# Substitutions in a minibinder for an archaeal metallopeptidase

The starting design is a 94-residue helical minibinder that lays its first helix across the target, with its fourth helix alongside. The target is a metallopeptidase from a Candidatus Bathyarchaeota archaeon, possibly just one domain of it. All structures and binding effects here are computed predictions, not measurements.

Target: MQNNFKSLVVQLILDGKTEEALERLAENYRVATPKLKIGLPKGRKRNVSGCYTPKKETISLLNSDVIKNPFVVLHEFYHHLRTHAVDKQHRGTEKNANKFALEFLREYEDTKRKVN

Starting design: MLISLIFQMLYYALMFEFMKGSSKDEKLEVINKILDLANQFEKVAIKQNKKEMKKLVKEVIKLAKEMKKKDDPKKEIKQIKKLLKQIQKLVLSQ

In silico complex, binder last:
């Protein structure tokens, strides 16, 4: 399907192929593929479902349910992008991370509607 | 809109579950976010005549309102997570 990169990424995450999704994202945005870990770093405040550790270029996700949540995965990938200054909007606010994730989800929803 | 709403609600529900050390105001802000998203979900579910999704999200709304009244709403957030996972399955099966 044409013009469907964002939709493909969302589908991969929903299917549990999140490492593949991160590879595709990294290729598209011309950054190194971030590492993916289950479990939050020791000593991290426990009020998050995921986080990004820039020093290790690692996305850490709370559990296996979060691995299949495209909103969380894409939110954390945005922080990886911010660290590498690839996005035109380089303000690394939580608002911008949410906006990035929602653009992917909107594209996925649009593609699903066209197929139906 | 339903897909984006359900995943956002799941994100905030997970966040709340791990806010044990957070202030009352920070916890309330997250509950209000879940409630706002759930109200938006309900409106869309009604418009699209999604009766089972409407039923489930009404229970989420009820539980979120109950959480605002409690010091330690562990049972409520656990049930909201369960309901949101059921809604997620319905949304993705369409």
């Amino acid at each position: 399907m044409q013009n469907n990169f964002k939709s493909l990424v969302v589908q991969l995450i929903l299917d549990g192929k999140t490492e593949e999704a991160l590879e595709r994202l990294a290729e598209n945005y011309r950054v190194a593929t971030p590492k993916l870990k289950i479990g939050l770093p020791k000593g991290r405040k426990r009020n998050v479902s995921g986080c990004y550790t820039p020093k290790k270029e690692t996305i850490s996700l709370l559990n296996s349910d979060v691995i299949k949540n495209p909103f969380v995965v894409l939110h954390e990938f945005y922080h990886h992008l911010r660290t590498h200054a690839v996005d035109k909007q380089h303000r690394g606010t939580e608002k911008n991370a949410n906006k990035f994730a929602l653009e992917f989800l909107r594209e996925y929803e649009d593609t699903k509607r066209k197929v139906n | 809109m339903l897909i984006s709403l359900i995943f956002q609600m799941l994100y905030y529900a997970l966040m709340f579950e791990f806010m044990k050390g957070s202030s009352k105001d920070e916890k309330l802000e997250v509950i209000n976010k879940i409630l706002d998203l759930a109200n938006q979900f309900e409106k869309v579910a009604i418009k699209q005549n999604k009766k089972e999704m409407k039923k489930l999200v009404k229970e989420v709304i009820k539980l979120a309102k109950e959480m605002k009244k409690k010091d330690d709403p562990k049972k409520e957030i656990k049930q909201i997570k369960k309901l949101l996972k059921q809604i997620q399955k319905l949304v993705l099966s369409q």

The binder's first four residues form backbone hydrogen bonds to target E109. Further along, helix 1 covers target N69 to V72 and reaches the loop around target N47, while helix 4 meets target L14 and D65. Each step modifies the incumbent, the best design so far, and is judged against it. Substitutions always refer to the binder.

## F7H, F18L, L92I

Q: F7 in helix 1 rests on target L14, N69 and P70, F18 on target L62, and L92 in helix 4 on target L14. What do F7H, F18L and L92I do?

A: Predicted affinity falls sharply, and no reliable binding mode emerges. A polar histidine and a reshaped isoleucine may both fit poorly around target L14.

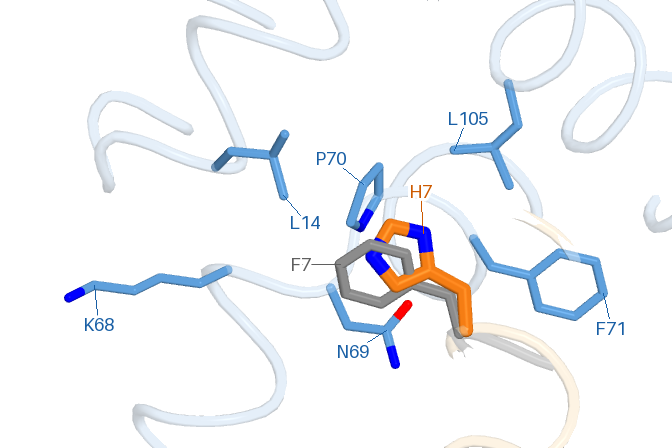
F7H overlaid on the earlier pose near target L14, N69 and P70, with the old side chain gray, the new orange and target residues blue. The close-ups each come from a single predicted structure, whose polar contacts are dashed; the text follows the consensus of the predictions, so the two can differ.

## Q8N, L14F, F18H

Q: Along helix 1, Q8 touches target F71 and L102, L14 target S49, and F18 target L62. How do Q8N, L14F and F18H fare?

A: Predicted affinity falls. The shorter N8 loses target L102, and F14 moves onto target D65 and V66. H18 keeps target L62 and adds a backbone-to-backbone hydrogen bond with target N47, apparently too little compensation.

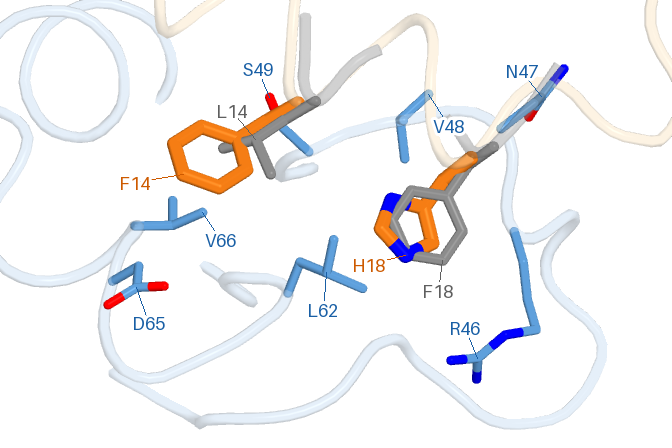
L14F and F18H near target N47, L62, D65 and V66.

## F7T, Q94M

Q: F7 covers target L14, N69 and P70; the terminal Q94 has no stable contact. What follows from F7T and Q94M?

A: The pair lowers predicted affinity. T7 retains target N69 and P70 and bonds to N69 through its backbone, but misses target L14, probably for lack of size. Binder S4 loses target L105, and M94 stays free.

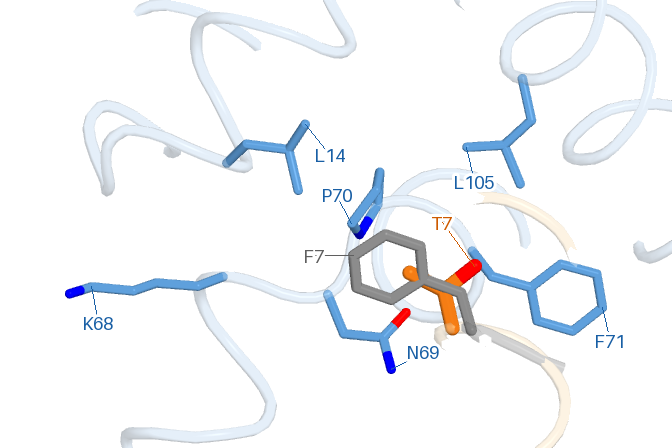
F7T beside target L14, N69 and P70.

## L2F, F7Y, F18W

Q: L2 bonds to target E109 through its backbone, F7 meets target L14, N69 and P70, and F18 target L62. What about L2F, F7Y and F18W?

A: Predicted affinity is essentially unchanged, and all those contacts persist. Tyrosine preserves the ring at 7, and a backbone bond need not depend on its side chain.

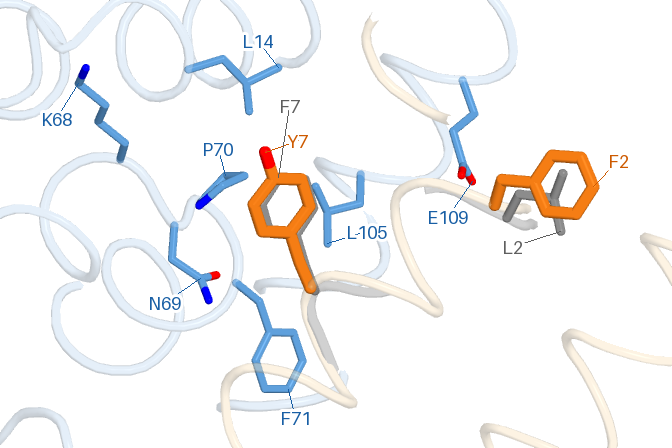
F7Y and L2F with target L14, N69, P70 and E109.

## F7Y, Y12H, V91E

Q: F7 sits by target P70, Y12 grazes target N98, and V91 in helix 4 has no lasting contact. What happens with F7Y, Y12H and V91E?

A: Predicted affinity falls steeply, leaving the pose uncertain. Since Y7 is tolerated in the previous step, suspicion rests on H12 or E91, perhaps through effects on the binder's fold.

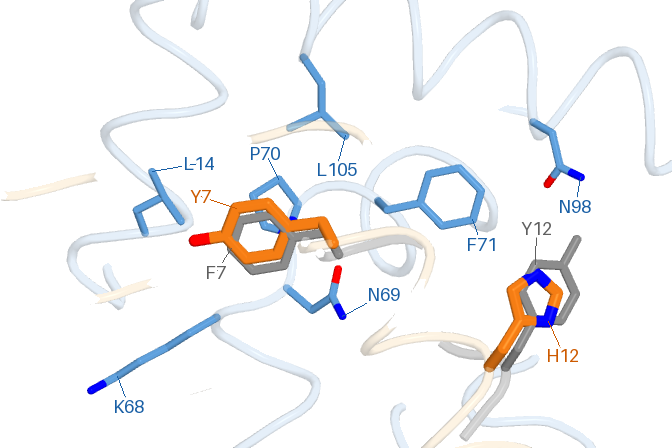
F7Y and Y12H near target P70 and N98.

## L2H, F7I, V91L

Q: L2's backbone holds target E109, F7 lies against target L14, N69 and P70, and V91 makes no regular contact. Where do L2H, F7I and V91L lead?

A: To a large fall in predicted affinity, without a dependable pose. Losing the flat ring at 7 is a plausible cause, though it is not isolated.

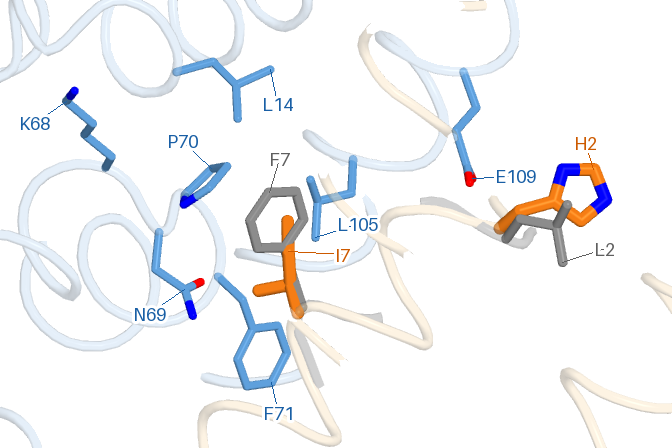
F7I and L2H superimposed on the earlier pose near target P70 and E109.

## I3V, L92K, Q94R

Q: I3 lies on target Y108 and E109, L92 meets target L14, and Q94 is free. What do I3V, L92K and Q94R bring?

A: Predicted affinity falls heavily, and the binder cannot be placed reliably. Valine offers less surface, and lysine would put charge against a hydrophobic partner; either could contribute.

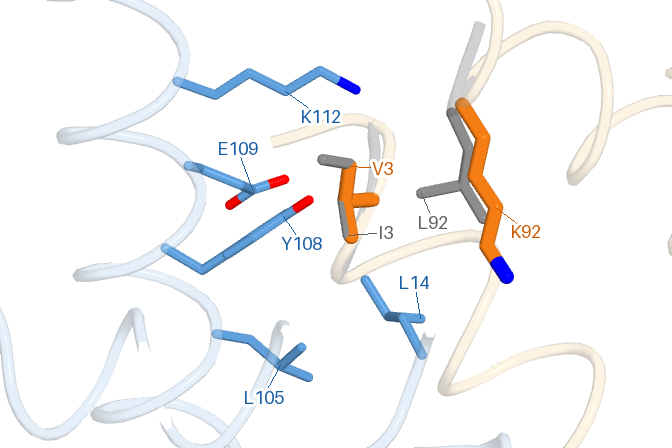
I3V and L92K overlaid on the earlier pose near target L14, Y108 and E109.

## Q8R, Y11F

Q: Q8 contacts target F71 and L102, and Y11, a turn along, target F71 and V72. How do Q8R and Y11F compare?

A: Predicted affinity falls. Both residues keep their partners, so the contacts offer no explanation.

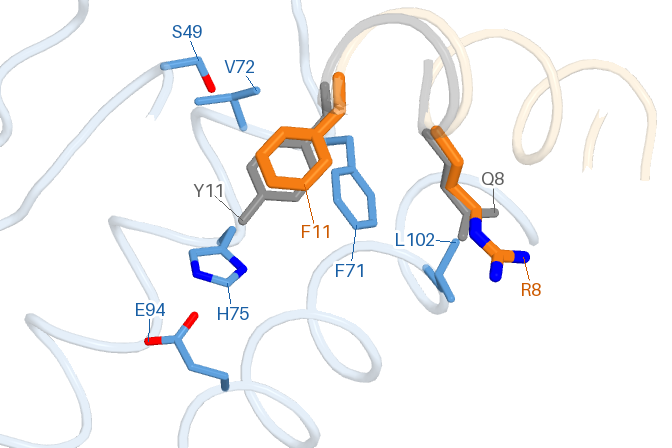
Y11F and Q8R beside target F71, V72 and L102.

## F18Y, Q94E

Q: F18 rests on target L62, while Q94 has no steady partner. What is the effect of F18Y and Q94E?

A: Predicted affinity holds about level. Y18 keeps target L62, and E94 only brushes target K112 and N116. Both sites seem to accommodate these polar additions.

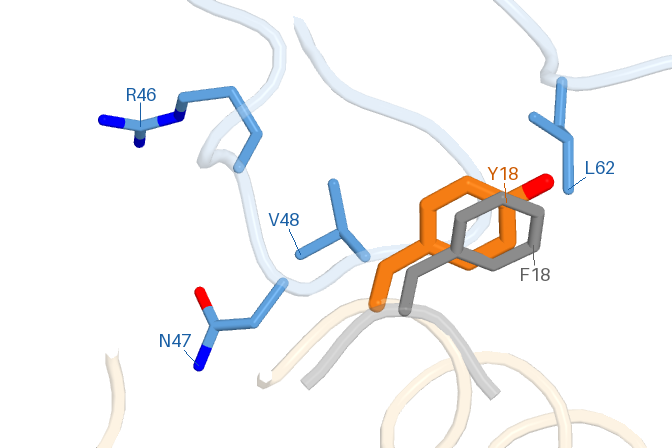
F18Y near target N47 and L62.

## Q8Y, L14F, K85N

Q: Q8 touches target F71 and L102, binder L14 touches target S49, and K85 in helix 4 pairs with target D65. What comes of Q8Y, L14F and K85N?

A: Predicted affinity falls a long way, with no trustworthy pose. Neutral asparagine cannot form the salt bridge, and two added rings may crowd the interface.

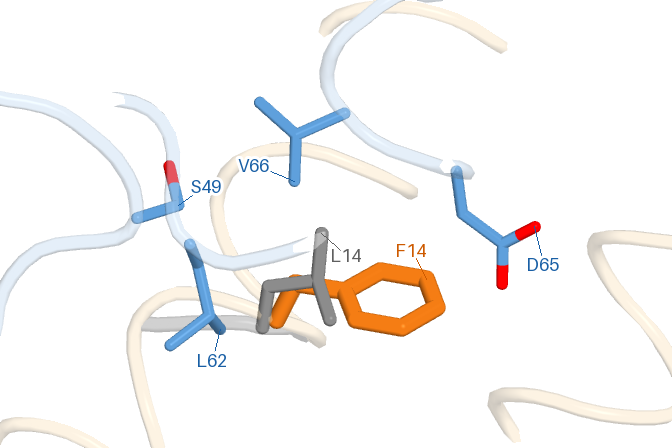
L14F laid onto the earlier pose near target S49, D65 and V66.

## S4D, L92I

Q: S4 touches target L105 and bonds through its backbone to target E109; L92 meets target L14. How do S4D and L92I perform?

A: The fall in predicted affinity is large, and the pose is unresolved. Aspartate may repel target E109, but L92I also appears in an earlier loss.

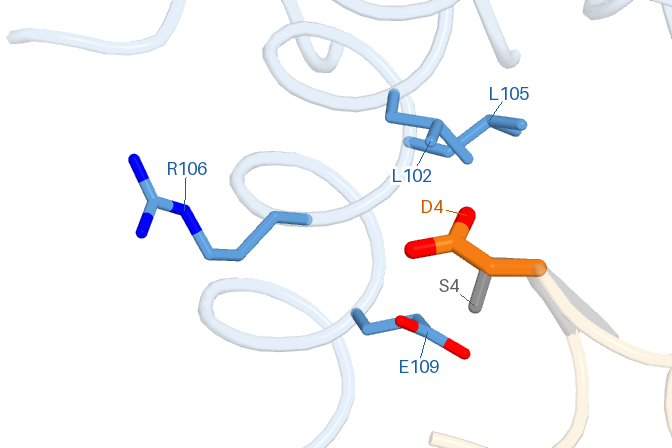
S4D overlaid on the earlier pose near target L105 and E109.

## Y12L, L92R

Q: Y12 skims target N98, and L92 rests against target L14. What do Y12L and L92R change?

A: Predicted affinity falls severely, and no convincing pose results. Arginine may suit that hydrophobic contact poorly, although losing Y12 could also matter.

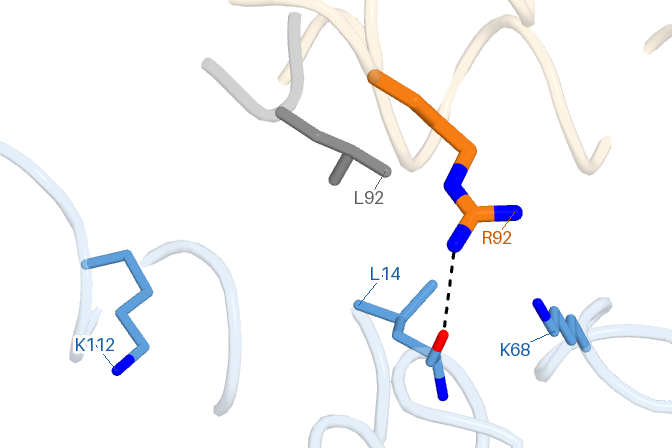
L92R near target L14, K68 and K112.

## M15Q, S22F, K65N

Q: M15 in helix 1 and S22 in the following loop graze target N47; K65 in helix 3 has no stable contact. What results from M15Q, S22F and K65N?

A: Predicted affinity rises, and all three enter the incumbent. Q15 and F22 both nestle against target N47, with Q15 hydrogen-bonding to its backbone. N65 stays free, so a closer fit to this loop probably explains the gain.

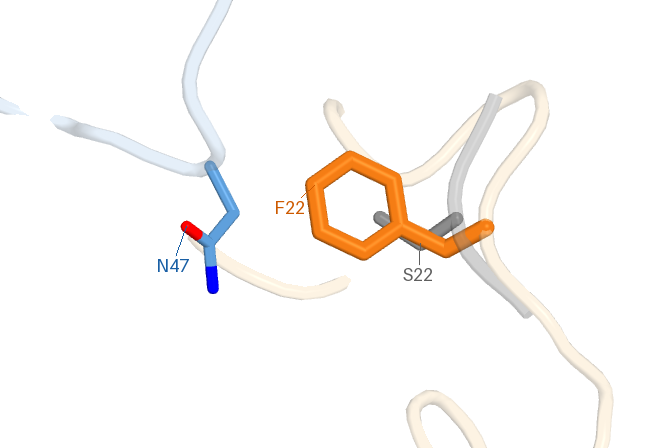
S22F beside target N47.

## Y11K, F18N

Q: Y11 covers target F71 and V72, and F18 covers target L62. How does the design respond to Y11K and F18N?

A: Predicted affinity rises, and both are carried forward. The same partners remain, with lysine's hydrocarbon stem presumably replacing the ring.

Binder F7 and L92 gain backbone bonds to target N69 and K112, respectively. Meanwhile, binder S4 loses its bond to target E109, Q8 loses target L102, and binder L14 loses target S49. The binder may be settling differently.

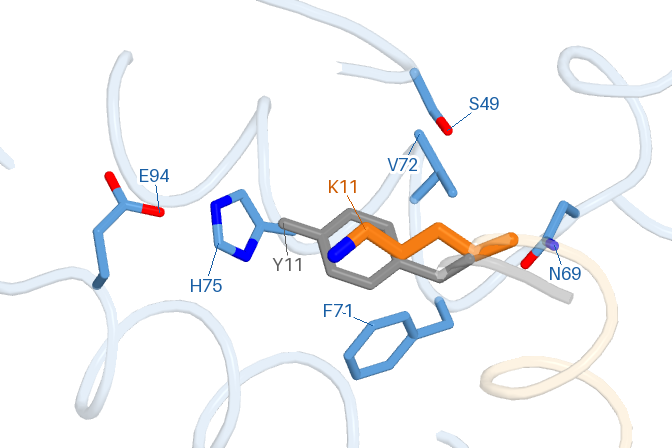
Y11K near target S49, F71 and V72.

## K11H, Q15L, L92Y

Q: K11 lies on target F71 and V72, Q15 engages target N47 and V48, and L92 target L14 and K112. What do K11H, Q15L and L92Y yield?

A: Predicted affinity falls sharply. H11 adds a hydrogen bond to target S49, Y92 keeps its partners, and binder S4 and Q8 regain their lost contacts. However, L15 retains only target V48, and its inability to hydrogen-bond to target N47 may be costly.

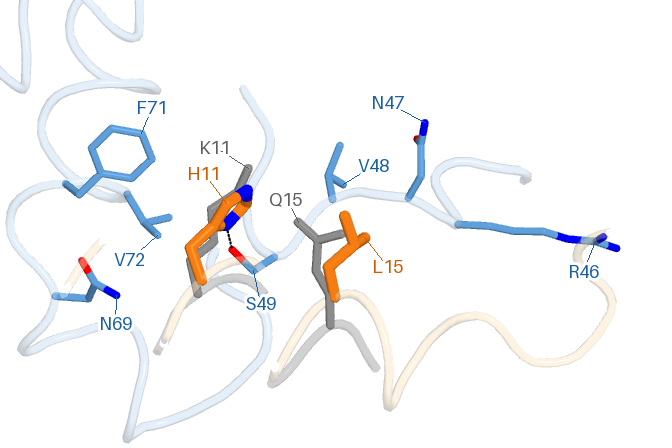
K11H and Q15L near target N47, V48, S49 and F71.

## L14I, F22L, L92N

Q: Binder L14 now skims target L62, N63 and V66, F22 covers target R46 and N47, and L92 holds target L14 and K112. What about L14I, F22L and L92N?

A: Predicted affinity falls. I14 leans on target D65 and V66, L22 loses target N47, and N92 only grazes target Y108 and K112. Thinner packing at 22 and 92 is the likely cost.

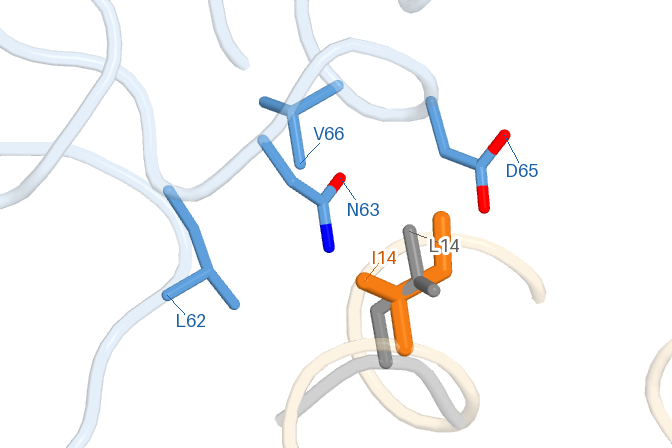
L14I beside target L62, D65 and V66.

## L14S, G21D, L28I

Q: Binder L14 lightly touches target L62, N63 and V66, loop residue G21 grazes target R46, and L28 in helix 2 has no steady contact. How do L14S, G21D and L28I fare?

A: Predicted affinity rises, and all three join the incumbent. S14 just brushes target S49, L62 and V66, while D21 and I28 have no stable partners. A small residue at 14 may ease the fit, but the contacts do not settle it.

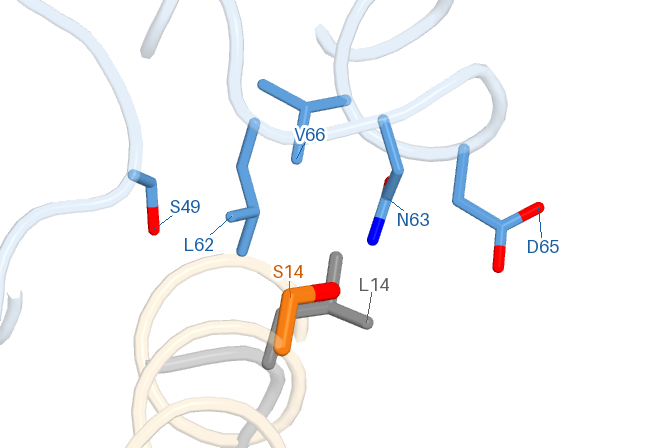
L14S near target S49, L62 and V66.

## I3L, L10I

Q: In helix 1, I3 rests on target Y108 and E109, and L10 grazes target N69. What follows from I3L and L10I?

A: Predicted affinity falls. Both keep their partners, and L3 adds a backbone bond to target E109, but binder L92 loses target L14. The altered branching may disturb neighboring packing.

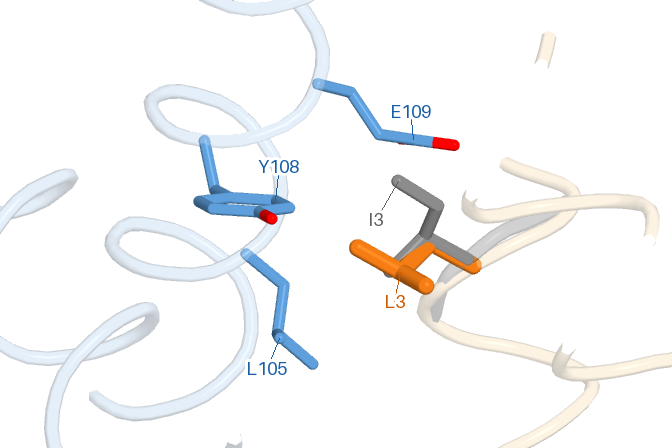
I3L beside target L105, Y108 and E109.

## K11S, S14I, Q15V

Q: K11 covers target F71 and V72 and bonds through its backbone to target S49. S14 brushes target S49, L62 and V66, and Q15 hydrogen-bonds to target N47. What do K11S, S14I and Q15V do?

A: Predicted affinity falls steeply, and the binder shifts. S11 bonds to target N69, while I14 and V15 land on target F71. Binder M1 and L2 release target E109, and M19 leaves target N47. The long side chains at 11 and 15 probably help hold the helix in position.

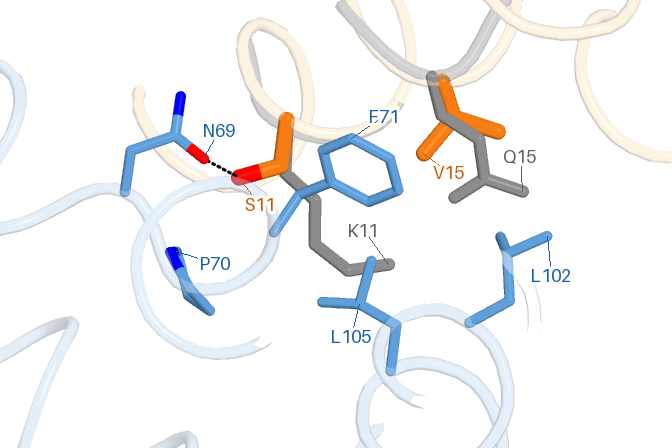
Q15V and K11S near target N69, P70 and F71, with the old binder laid onto the new pose.

## The final design

The best design carries Y11K, L14S, M15Q, F18N, G21D, S22F, L28I and K65N. Its predicted affinity is far above the starting design's, and its interface is modelled with confidence.

Final sequence: MLISLIFQMLKYASQFENMKDFSKDEKIEVINKILDLANQFEKVAIKQNKKEMKKLVKEVIKLANEMKKKDDPKKEIKQIKKLLKQIQKLVLSQ

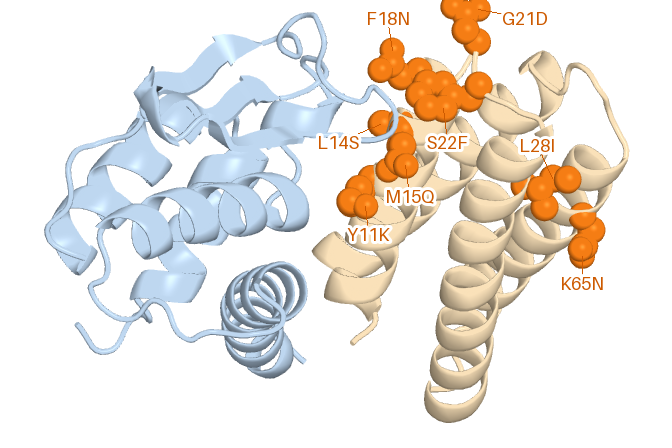
The final complex, with the target pale blue, the binder pale orange and changed side chains as orange spheres.

## What this target wants

Because substitutions come in groups, individual preferences are inferences. The predictions favor an aromatic ring at binder position 7 and leucine at 92, both against target L14. They also favor retaining I3 on target Y108, a small neutral S4 on target L105, and the N-terminal backbone bonds to target E109.

Mid-helix, they favor long polar side chains at target F71, namely Q8 and K11, with a small serine at 14. The target's R46–V48 loop suits amides that bond to its backbone, Q15 to N47 and N18 to R46, supported by packing from binder M19 and F22. Binder K81 and K85 supply positive charge for target D65.

The predictions argue against replacing L92, removing the ring at 7, placing an acid at 4, adding bulk at 14, or exchanging Q15 for a hydrophobic residue.